# A helical minibinder against a bacterial parvulin-like PPIase

The starting design was an 88-residue minibinder that rested its second and third helices, and the loop between them, against a bacterial parvulin-like peptidyl-prolyl isomerase (PPIase). Every structure and binding outcome described here came from computation, not experiment.

Target sequence: MSDQIRASHILVSHADAPQANTQLSAEDAMKQIEALKTQIDGGTPFEQVASENSDCPSSRQGGDLGSFGRGAMVPEFDQAAFDLDVGALSGVVETAFGYHLIYRTE

Starting binder sequence: QSKREIIRKLERIKRKFERLAEKLERAEEKELKEYMRLFEEYKRELQRILRMVEKVEVNAELFRAMTLATRAYLRARRAMRRAIRAFQ

A model of the two together, with the target as the first chain:
């Protein structure tokens, strides 16, 4: 039927986002998301890093966003997620919220 | 507060910010203070809606709605900052 994937993400917001509790500049948010990527590349489970560090409420779900088809997300996120193989981690992706890492689980 | 209700609230506040951004982009000096007041009102509304998200499961649809509303907020904020600079 429609082409579906399942993906999880980590968000590090920067100060431009509307959320009340972020103080990070875009530069510092970039440094933080890159450090989180290094932790995951070094073997820390994605879900653990998401639960401990993500600024998105999906952190309660280990970053899981469930299954979705192409076009369900904003373009920059959608493109990055659908370019991943199962089990792959994206590079840093920017949205209006800040910086993301995306991990494809299905 | 169901996930569907939260999505509808996000879509509504997105449209409010989009319309406000258009007004700010063509604002005259005399209108700026009123539009800045509306911006702060809408920002508080968006923050309240985003807090409601903390009580529900986040899926792709809800996350998309959150992202689009935030993008509209940022457009309006940029327009407001530009207008402030233009009339200082």
């Amino acid at each position: 039927m429609s082409d579906q994937i399942r993906a999880s993400h980590i968000l590090v917001s920067h100060a431009d986002a509307p959320q009340a509790n972020t103080q990070l500049s875009a530069e510092d948010a970039m440094k933080q998301i890159e450090a989180l990527k290094t932790q995951i590349d070094g073997g820390t489970p994605f879900e653990q890093v998401a639960s401990e560090n993500s600024d998105c409420p999906s952190s309660r779900q280990g970053g899981d966003l469930g299954s979705f088809g192409r076009g369900a997300m904003v373009p920059e996120f959608d493109q990055a997620a659908f370019d991943l193989d199962v089990g792959a981690l994206s590079g840093v992706v920017e949205t209006a919220f800040g910086y993301h890492l995306i991990y494809r689980t299905e | 507060q169901s996930k569907r209700e939260i999505i509808r609230k996000l879509e509504r506040i997105k449209r409010k910010f989009e319309r406000l951004a258009e007004k700010l982009e063509r604002a005259e000096e005399k209108e700026l203070k009123e539009y800045m007041r509306l911006f702060e009102e809408y920002k508080r509304e968006l923050q309240r809606i985003l807090r409601m998200v903390e009580k529900v499961e986040v899926n792709a649809e809800l996350f998309r709605a959150m992202t689009l509303a935030t993008r509209a907020y940022l457009r309006a904020r940029r327009a407001m900052r530009r207008a402030i600079r233009a009339f200082q």

Binder F63 sat in a pocket formed by target H9, C56, L65, M73, F77, F97 and H100. Nearby, binder A60 made a backbone-to-backbone hydrogen bond with target L65, while the binder loop lay along target P57, S58, R60 and Q61. Helix 3 continued across target V74, F97 and A96 to D16, and both binder helices met target P18.

Each trial made swaps in the binder and was compared with the baseline, the best design up to that point.

## Trial 1: A60→Q/R64→M

With A60→Q/R64→M, predicted affinity fell. Glutamine kept the backbone bond to target L65 and reached target A72, hydrogen-bonding to its backbone. Methionine added contact with target V74, while binder L68 lost its own. The longer side chain at position 60 may have disturbed the seating of helix 3, although neither swap was tested alone.

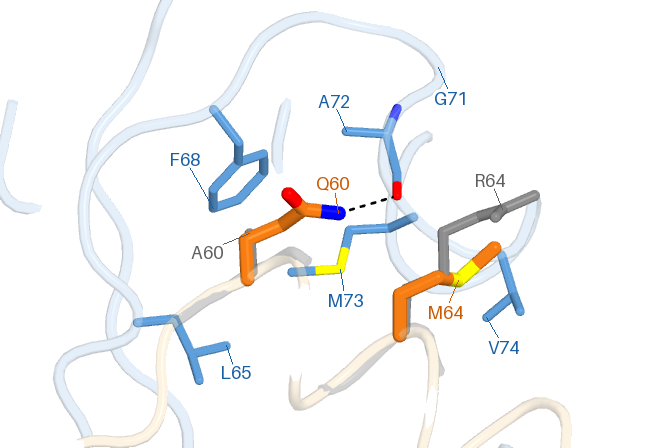
A60→Q/R64→M near target L65, F68, A72, M73 and V74, with old side chains in gray, new ones in orange and target residues in blue. The close-ups each come from a single predicted structure, whose polar contacts are dashed; only those that persist from model to model count as bonds in the text.

## Trial 2: R71→E/R77→L

The modelled interface improved with R71→E/R77→L, and both swaps entered the baseline. Glutamate settled against target A96, which the arginine had only grazed. Leucine gave up a salt bridge and a hydrogen bond to target D16, leaving only marginal contact. Closer packing at A96 or reduced positive charge on an arginine-rich helix may have helped, but the contacts offered no clear explanation.

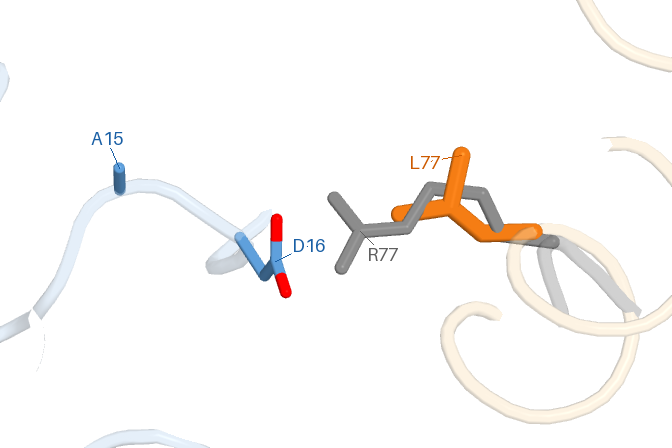
R77→L beside target A15 and D16.

## Trial 3: E54→M/V58→A

E54→M/V58→A was predicted to weaken binding. The binder's backbone bonds to target R60 and Q61 survived, and methionine added contact with target P57. Alanine still met target P57 and S58, but its lone methyl group plausibly covered that surface less fully than valine had.

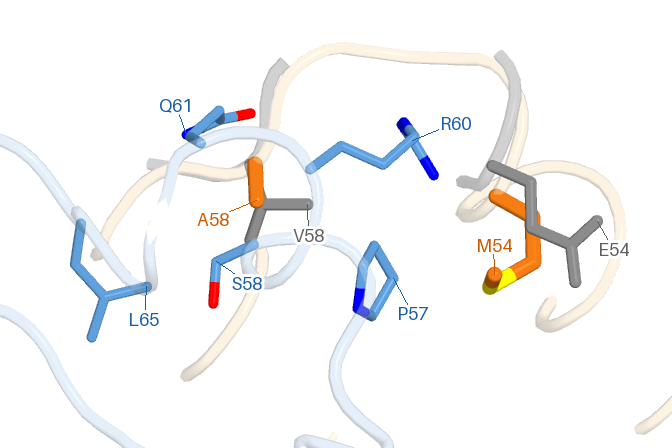
E54→M/V58→A among target P57, S58, R60, Q61 and L65.

## Trial 4: L68→V/L77→T

L68→V/L77→T left predicted affinity about level, so the baseline stood. The shorter valine only brushed target V74, and threonine made no lasting contact. A salt bridge that binder R81 formed with target D16 in the baseline also disappeared. These peripheral interactions apparently contributed little.

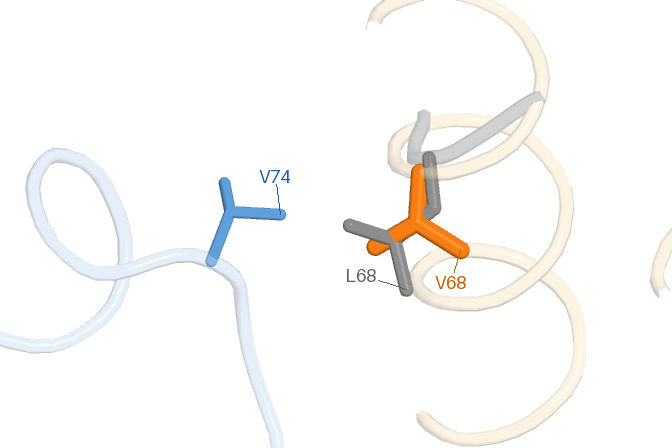
L68→V beside target V74.

## Trial 5: L50→F/R64→G

The pair L50→F/R64→G was predicted to be tolerated, without gain, and was not kept. Phenylalanine lay against target P18 and F97, whereas leucine had met target Q19. Glycine surrendered most of the arginine's contact with target M73. Either both changes were minor, or the new aromatic packing offset the loss of a side chain.

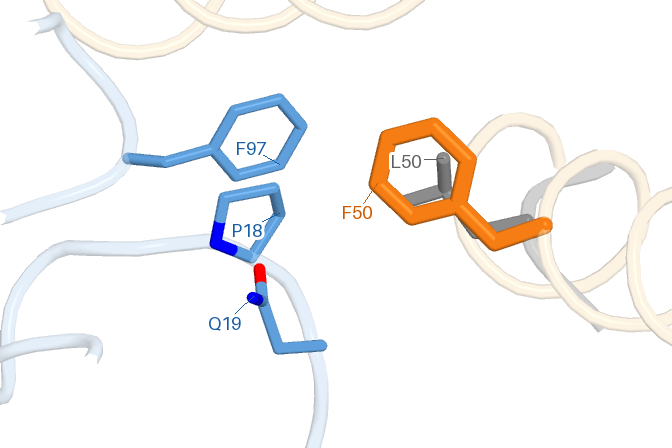
L50→F near target P18, Q19 and F97.

## Trial 6: E57→A/E71→L

The E57→A/E71→L variant was expected to be a weaker binder. Alanine lost a glancing contact with target R60, leucine rested on target A96 as glutamate had, and binder R64 came off target M73. These modest shifts did not identify a cause, but gave no sign that a more hydrophobic residue at position 71 was useful.

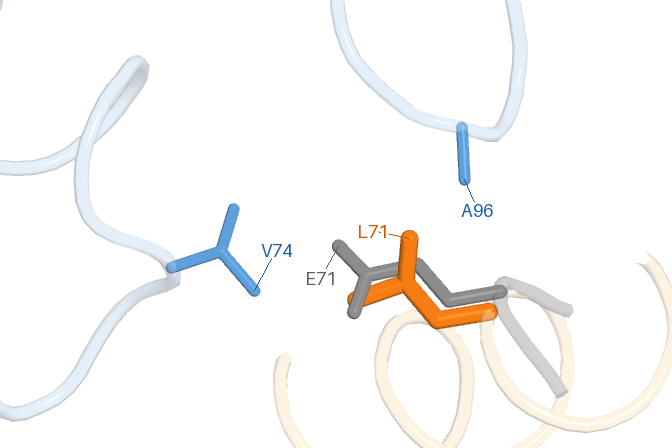
E71→L near target V74 and A96.

## Trial 7: K43→R/E54→G

Predicted binding held about steady after K43→R/E54→G, and the baseline was retained. Arginine lost the lysine's faint contact with target P18. Glycine preserved the hydrogen bond to target R60, which used the binder's main chain, so the glutamate side chain at position 54 appeared dispensable.

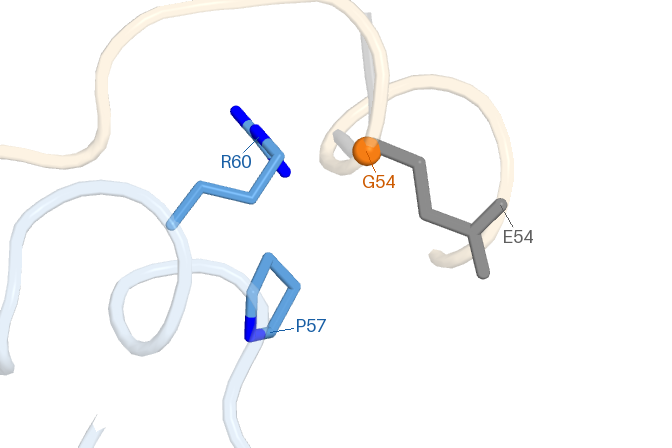
E54→G beside target P57 and R60.

## Trial 8: E57→G/T67→D

The modelled interface deteriorated with E57→G/T67→D. Aspartate took the threonine's place against target V74 and F97, where a charge would probably shed water without finding a polar partner. Glycine may also have loosened the loop, since neighbouring binder V56 lost its backbone bond to target R60. Either effect could have accounted for the decline.

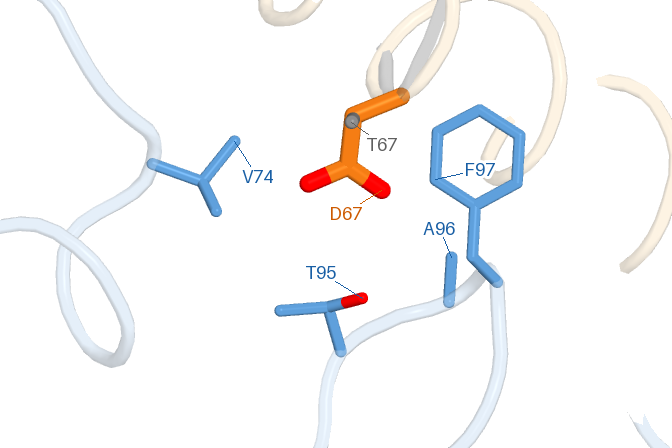
T67→D among target V74, T95, A96 and F97.

## Trial 9: E54→A/F63→Y

E54→A/F63→Y was predicted to be damaging. Alanine kept the backbone bond to target R60, just as the tolerated glycine had, which made tyrosine the likelier cause. Its ring stayed in the pocket but lost contact with target M73. The added hydroxyl was presumably hard to accommodate in this largely hydrophobic recess.

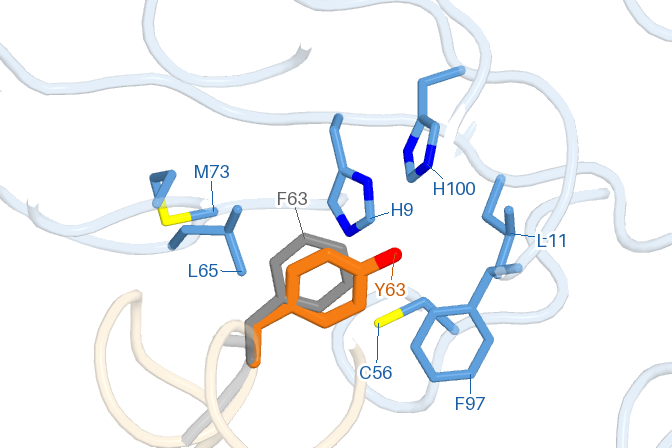
F63→Y among target H9, L11, C56, L65, M73, F97 and H100.

## Trial 10: K43→V/M66→V

Predicted affinity fell sharply with K43→V/M66→V. Binder position 43 lost its slight contact with target P18, as it had harmlessly in trial 7, and V66 still met target F97. The contacts did not explain so large a drop. Valine is short, β-branched and a relatively poor helix former, so it may have underfilled the methionine's space or unsettled either helix.

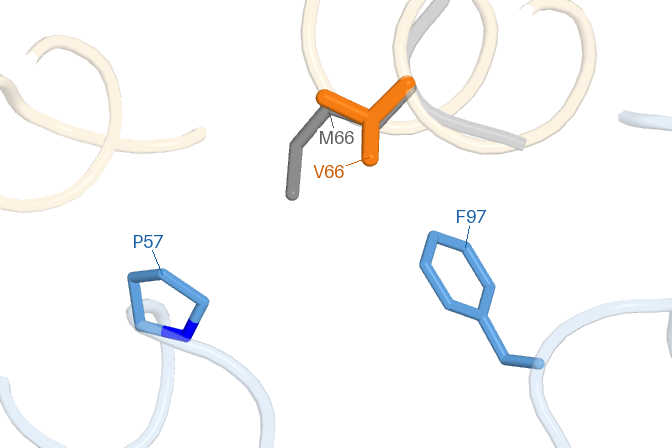
M66→V near target P57 and F97.

## Trial 11: E57→D/A60→L

E57→D/A60→L gave a design expected to bind more weakly. Aspartate drew closer to target Q61. Leucine kept the alanine's contacts and extended to target A72, while binder L68 left target V74. Glutamine had been accompanied by the same pattern in trial 1, suggesting that bulk directed toward A72 shifted the helix, although a second swap was present each time.

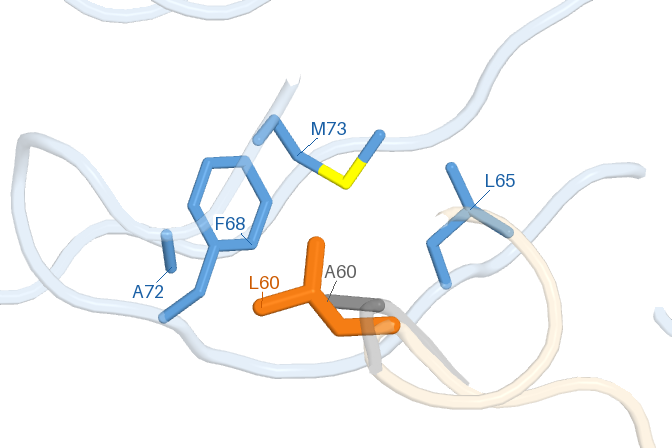
A60→L among target L65, F68, A72 and M73.

## Trial 12: L77→R/R81→S

L77→R/R81→S made little difference to predicted affinity and was not carried forward. The restored arginine regained its salt bridge and hydrogen bond with target D16, while serine abandoned the bridge made by binder R81. In effect, D16 exchanged one cationic partner for another a helical turn away.

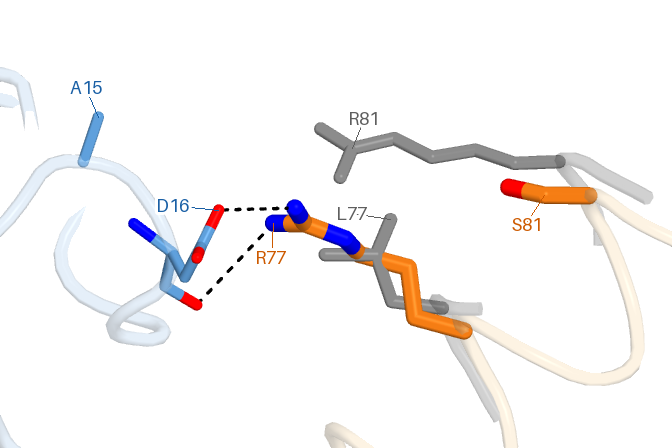
L77→R/R81→S beside target A15 and D16.

## Trial 13: E57→R/Y73→H

E57→R/Y73→H was predicted to strengthen binding and became the baseline. Where glutamate had merely skimmed the surface, arginine lay against target Q61 and formed a salt bridge with target D64, despite approaching the like charge of target R6. Histidine preserved the tyrosine's contact with target P18, which binder L50 also met. The new ion pair was the most plausible source of the gain, though the histidine's share was not separated.

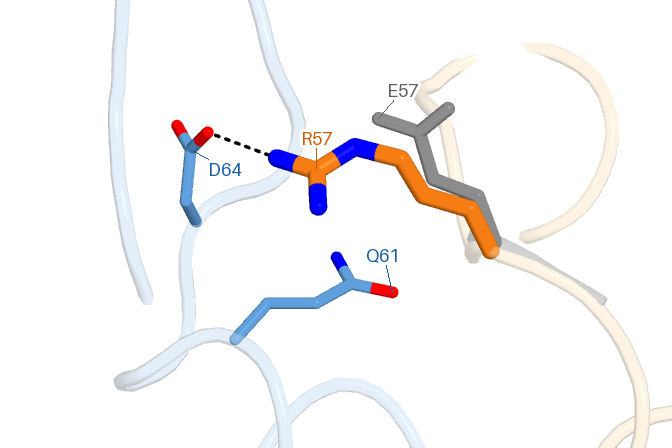
E57→R beside target Q61 and D64.

## Trial 14: T67→M/T70→G

Predicted affinity rose with T67→M/T70→G, and both swaps were carried forward. Methionine retained target V74 and F97 and reached T95, while glycine withdrew from target P18 and only grazed A96 and F97. Binder E71 gained contact with target V74, but binder A60 lost target M73, and binder F63 lost target F97 and H100. A long nonpolar side chain probably suited the patch where aspartate had been tried, and removing bulk one turn away may have let the helix resettle.

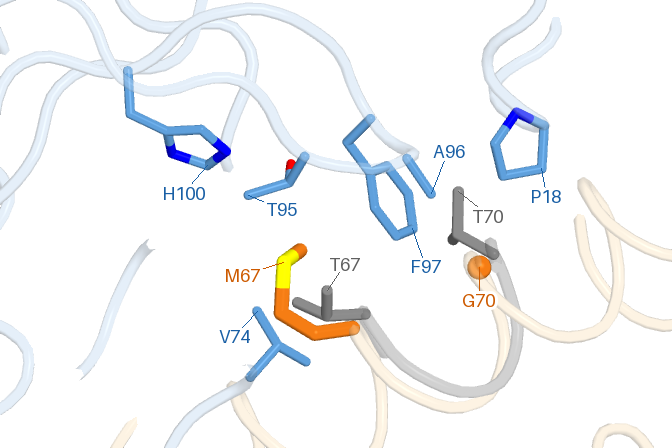
T67→M/T70→G among target P18, V74, T95, A96, F97 and H100.

## Trial 15: K33→E/A60→P

K33→E/A60→P was predicted to be roughly neutral, leaving the baseline in place. Binder position 33 made no stable contact before or after. Proline, lacking an amide hydrogen, lost the backbone bond to target L65 but nestled against target L65, G66 and F68. That packing may have compensated, and proline is often accommodated near the start of a helix.

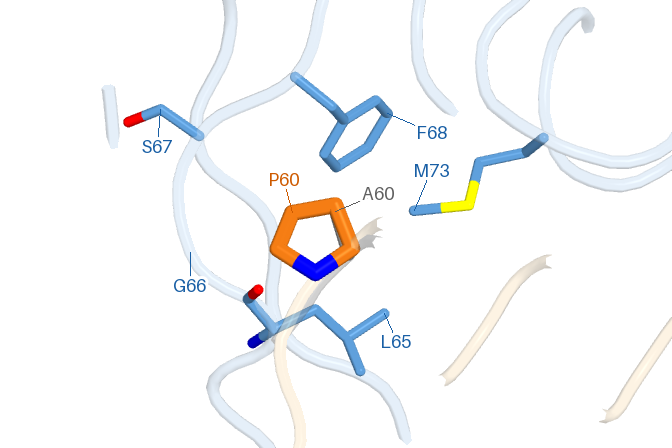
A60→P near target L65, G66, S67, F68 and M73.

## Trial 16: Q47→I/A60→N

The modelled interface was about as good with Q47→I/A60→N, and neither swap was adopted. Isoleucine replaced a hydrogen bond to the backbone of target P18 with packing along target P18, Q19 and A20. Asparagine reproduced the alanine's contacts with target L65 and F68. Unlike glutamine and leucine on earlier baselines, it did not extend to target A72.

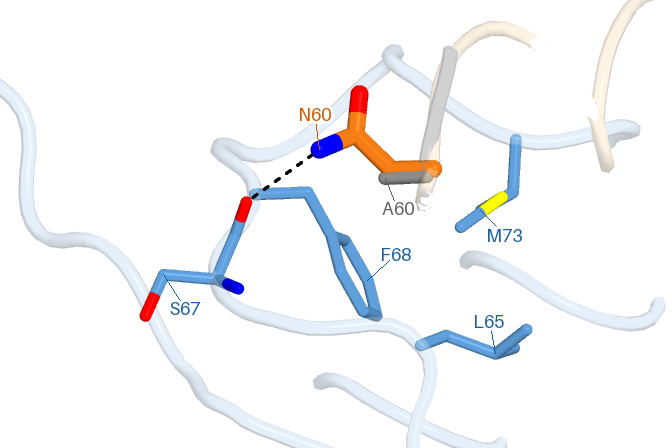
A60→N near target L65, S67, F68 and M73.

## Trial 17: Q47→L/L77→E

Q47→L/L77→E lowered predicted affinity. Leucine at position 47 lost the bond to target P18 and the contact with A20, meeting only Q19. Glutamate placed a negative charge near target D16 and scarcely contacted it. Binder L50, E71 and R81 also lost their respective interactions with target P18, V74 and D16. Charge repulsion and poorer coverage of this target loop were both plausible causes.

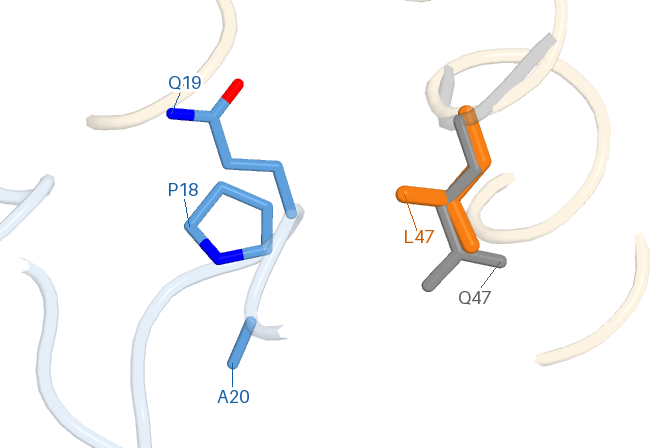
Q47→L beside target P18, Q19 and A20.

## The final design

The best design emerged from trial 14 and carried E57→R/T67→M/T70→G/R71→E/Y73→H/R77→L. It was expected to be a far stronger binder than the starting design, and its interface was predicted with confidence.

Final binder sequence: QSKREIIRKLERIKRKFERLAEKLERAEEKELKEYMRLFEEYKRELQRILRMVEKVRVNAELFRAMMLAGEAHLRALRAMRRAIRAFQ

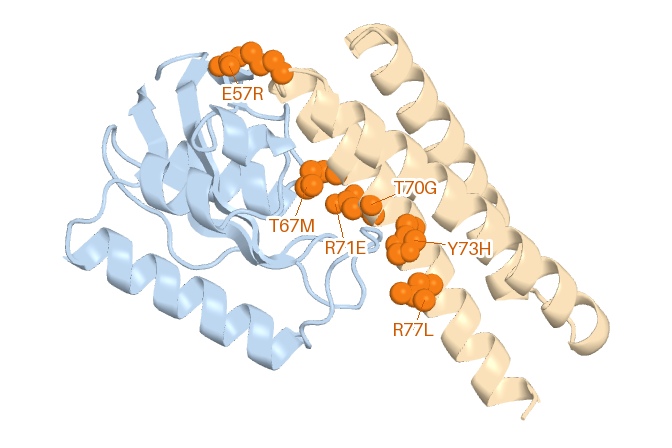
The final complex, with the target in pale blue, the binder in pale orange and side chains that differ from the start as orange spheres.

## What this target wants from a binder

Because swaps came in pairs, preferences at single positions remained inferences. At the centre, the predictions favored phenylalanine at binder position 63, in the pocket lined by target H9, C56, L65, M73 and F77. They also favored methionine at 67, paired with glycine at 70, over target V74, T95 and F97.

Around this core, the favored designs made main-chain hydrogen bonds from binder positions 54, 56, 58 and 60 to target R60, Q61 and L65. Arginine at 57 reached target D64, valine at 58 covered target P57 and S58, and a compact alanine, proline or asparagine served at 60. Target P18 was met by glutamine or isoleucine at 47, a hydrophobic residue at 50 and a ring at 73. Glutamate at 71 with leucine at 77 was preferred to the original arginines, and a salt bridge to target D16 appeared optional.

The predictions disfavored designs with tyrosine at binder position 63, glutamine or leucine at 60, or an acidic residue at 67 or 77. The steepest predicted loss came with valines at 43 and 66, which argued for keeping methionine at 66 even though it made no stable target contact in the final model.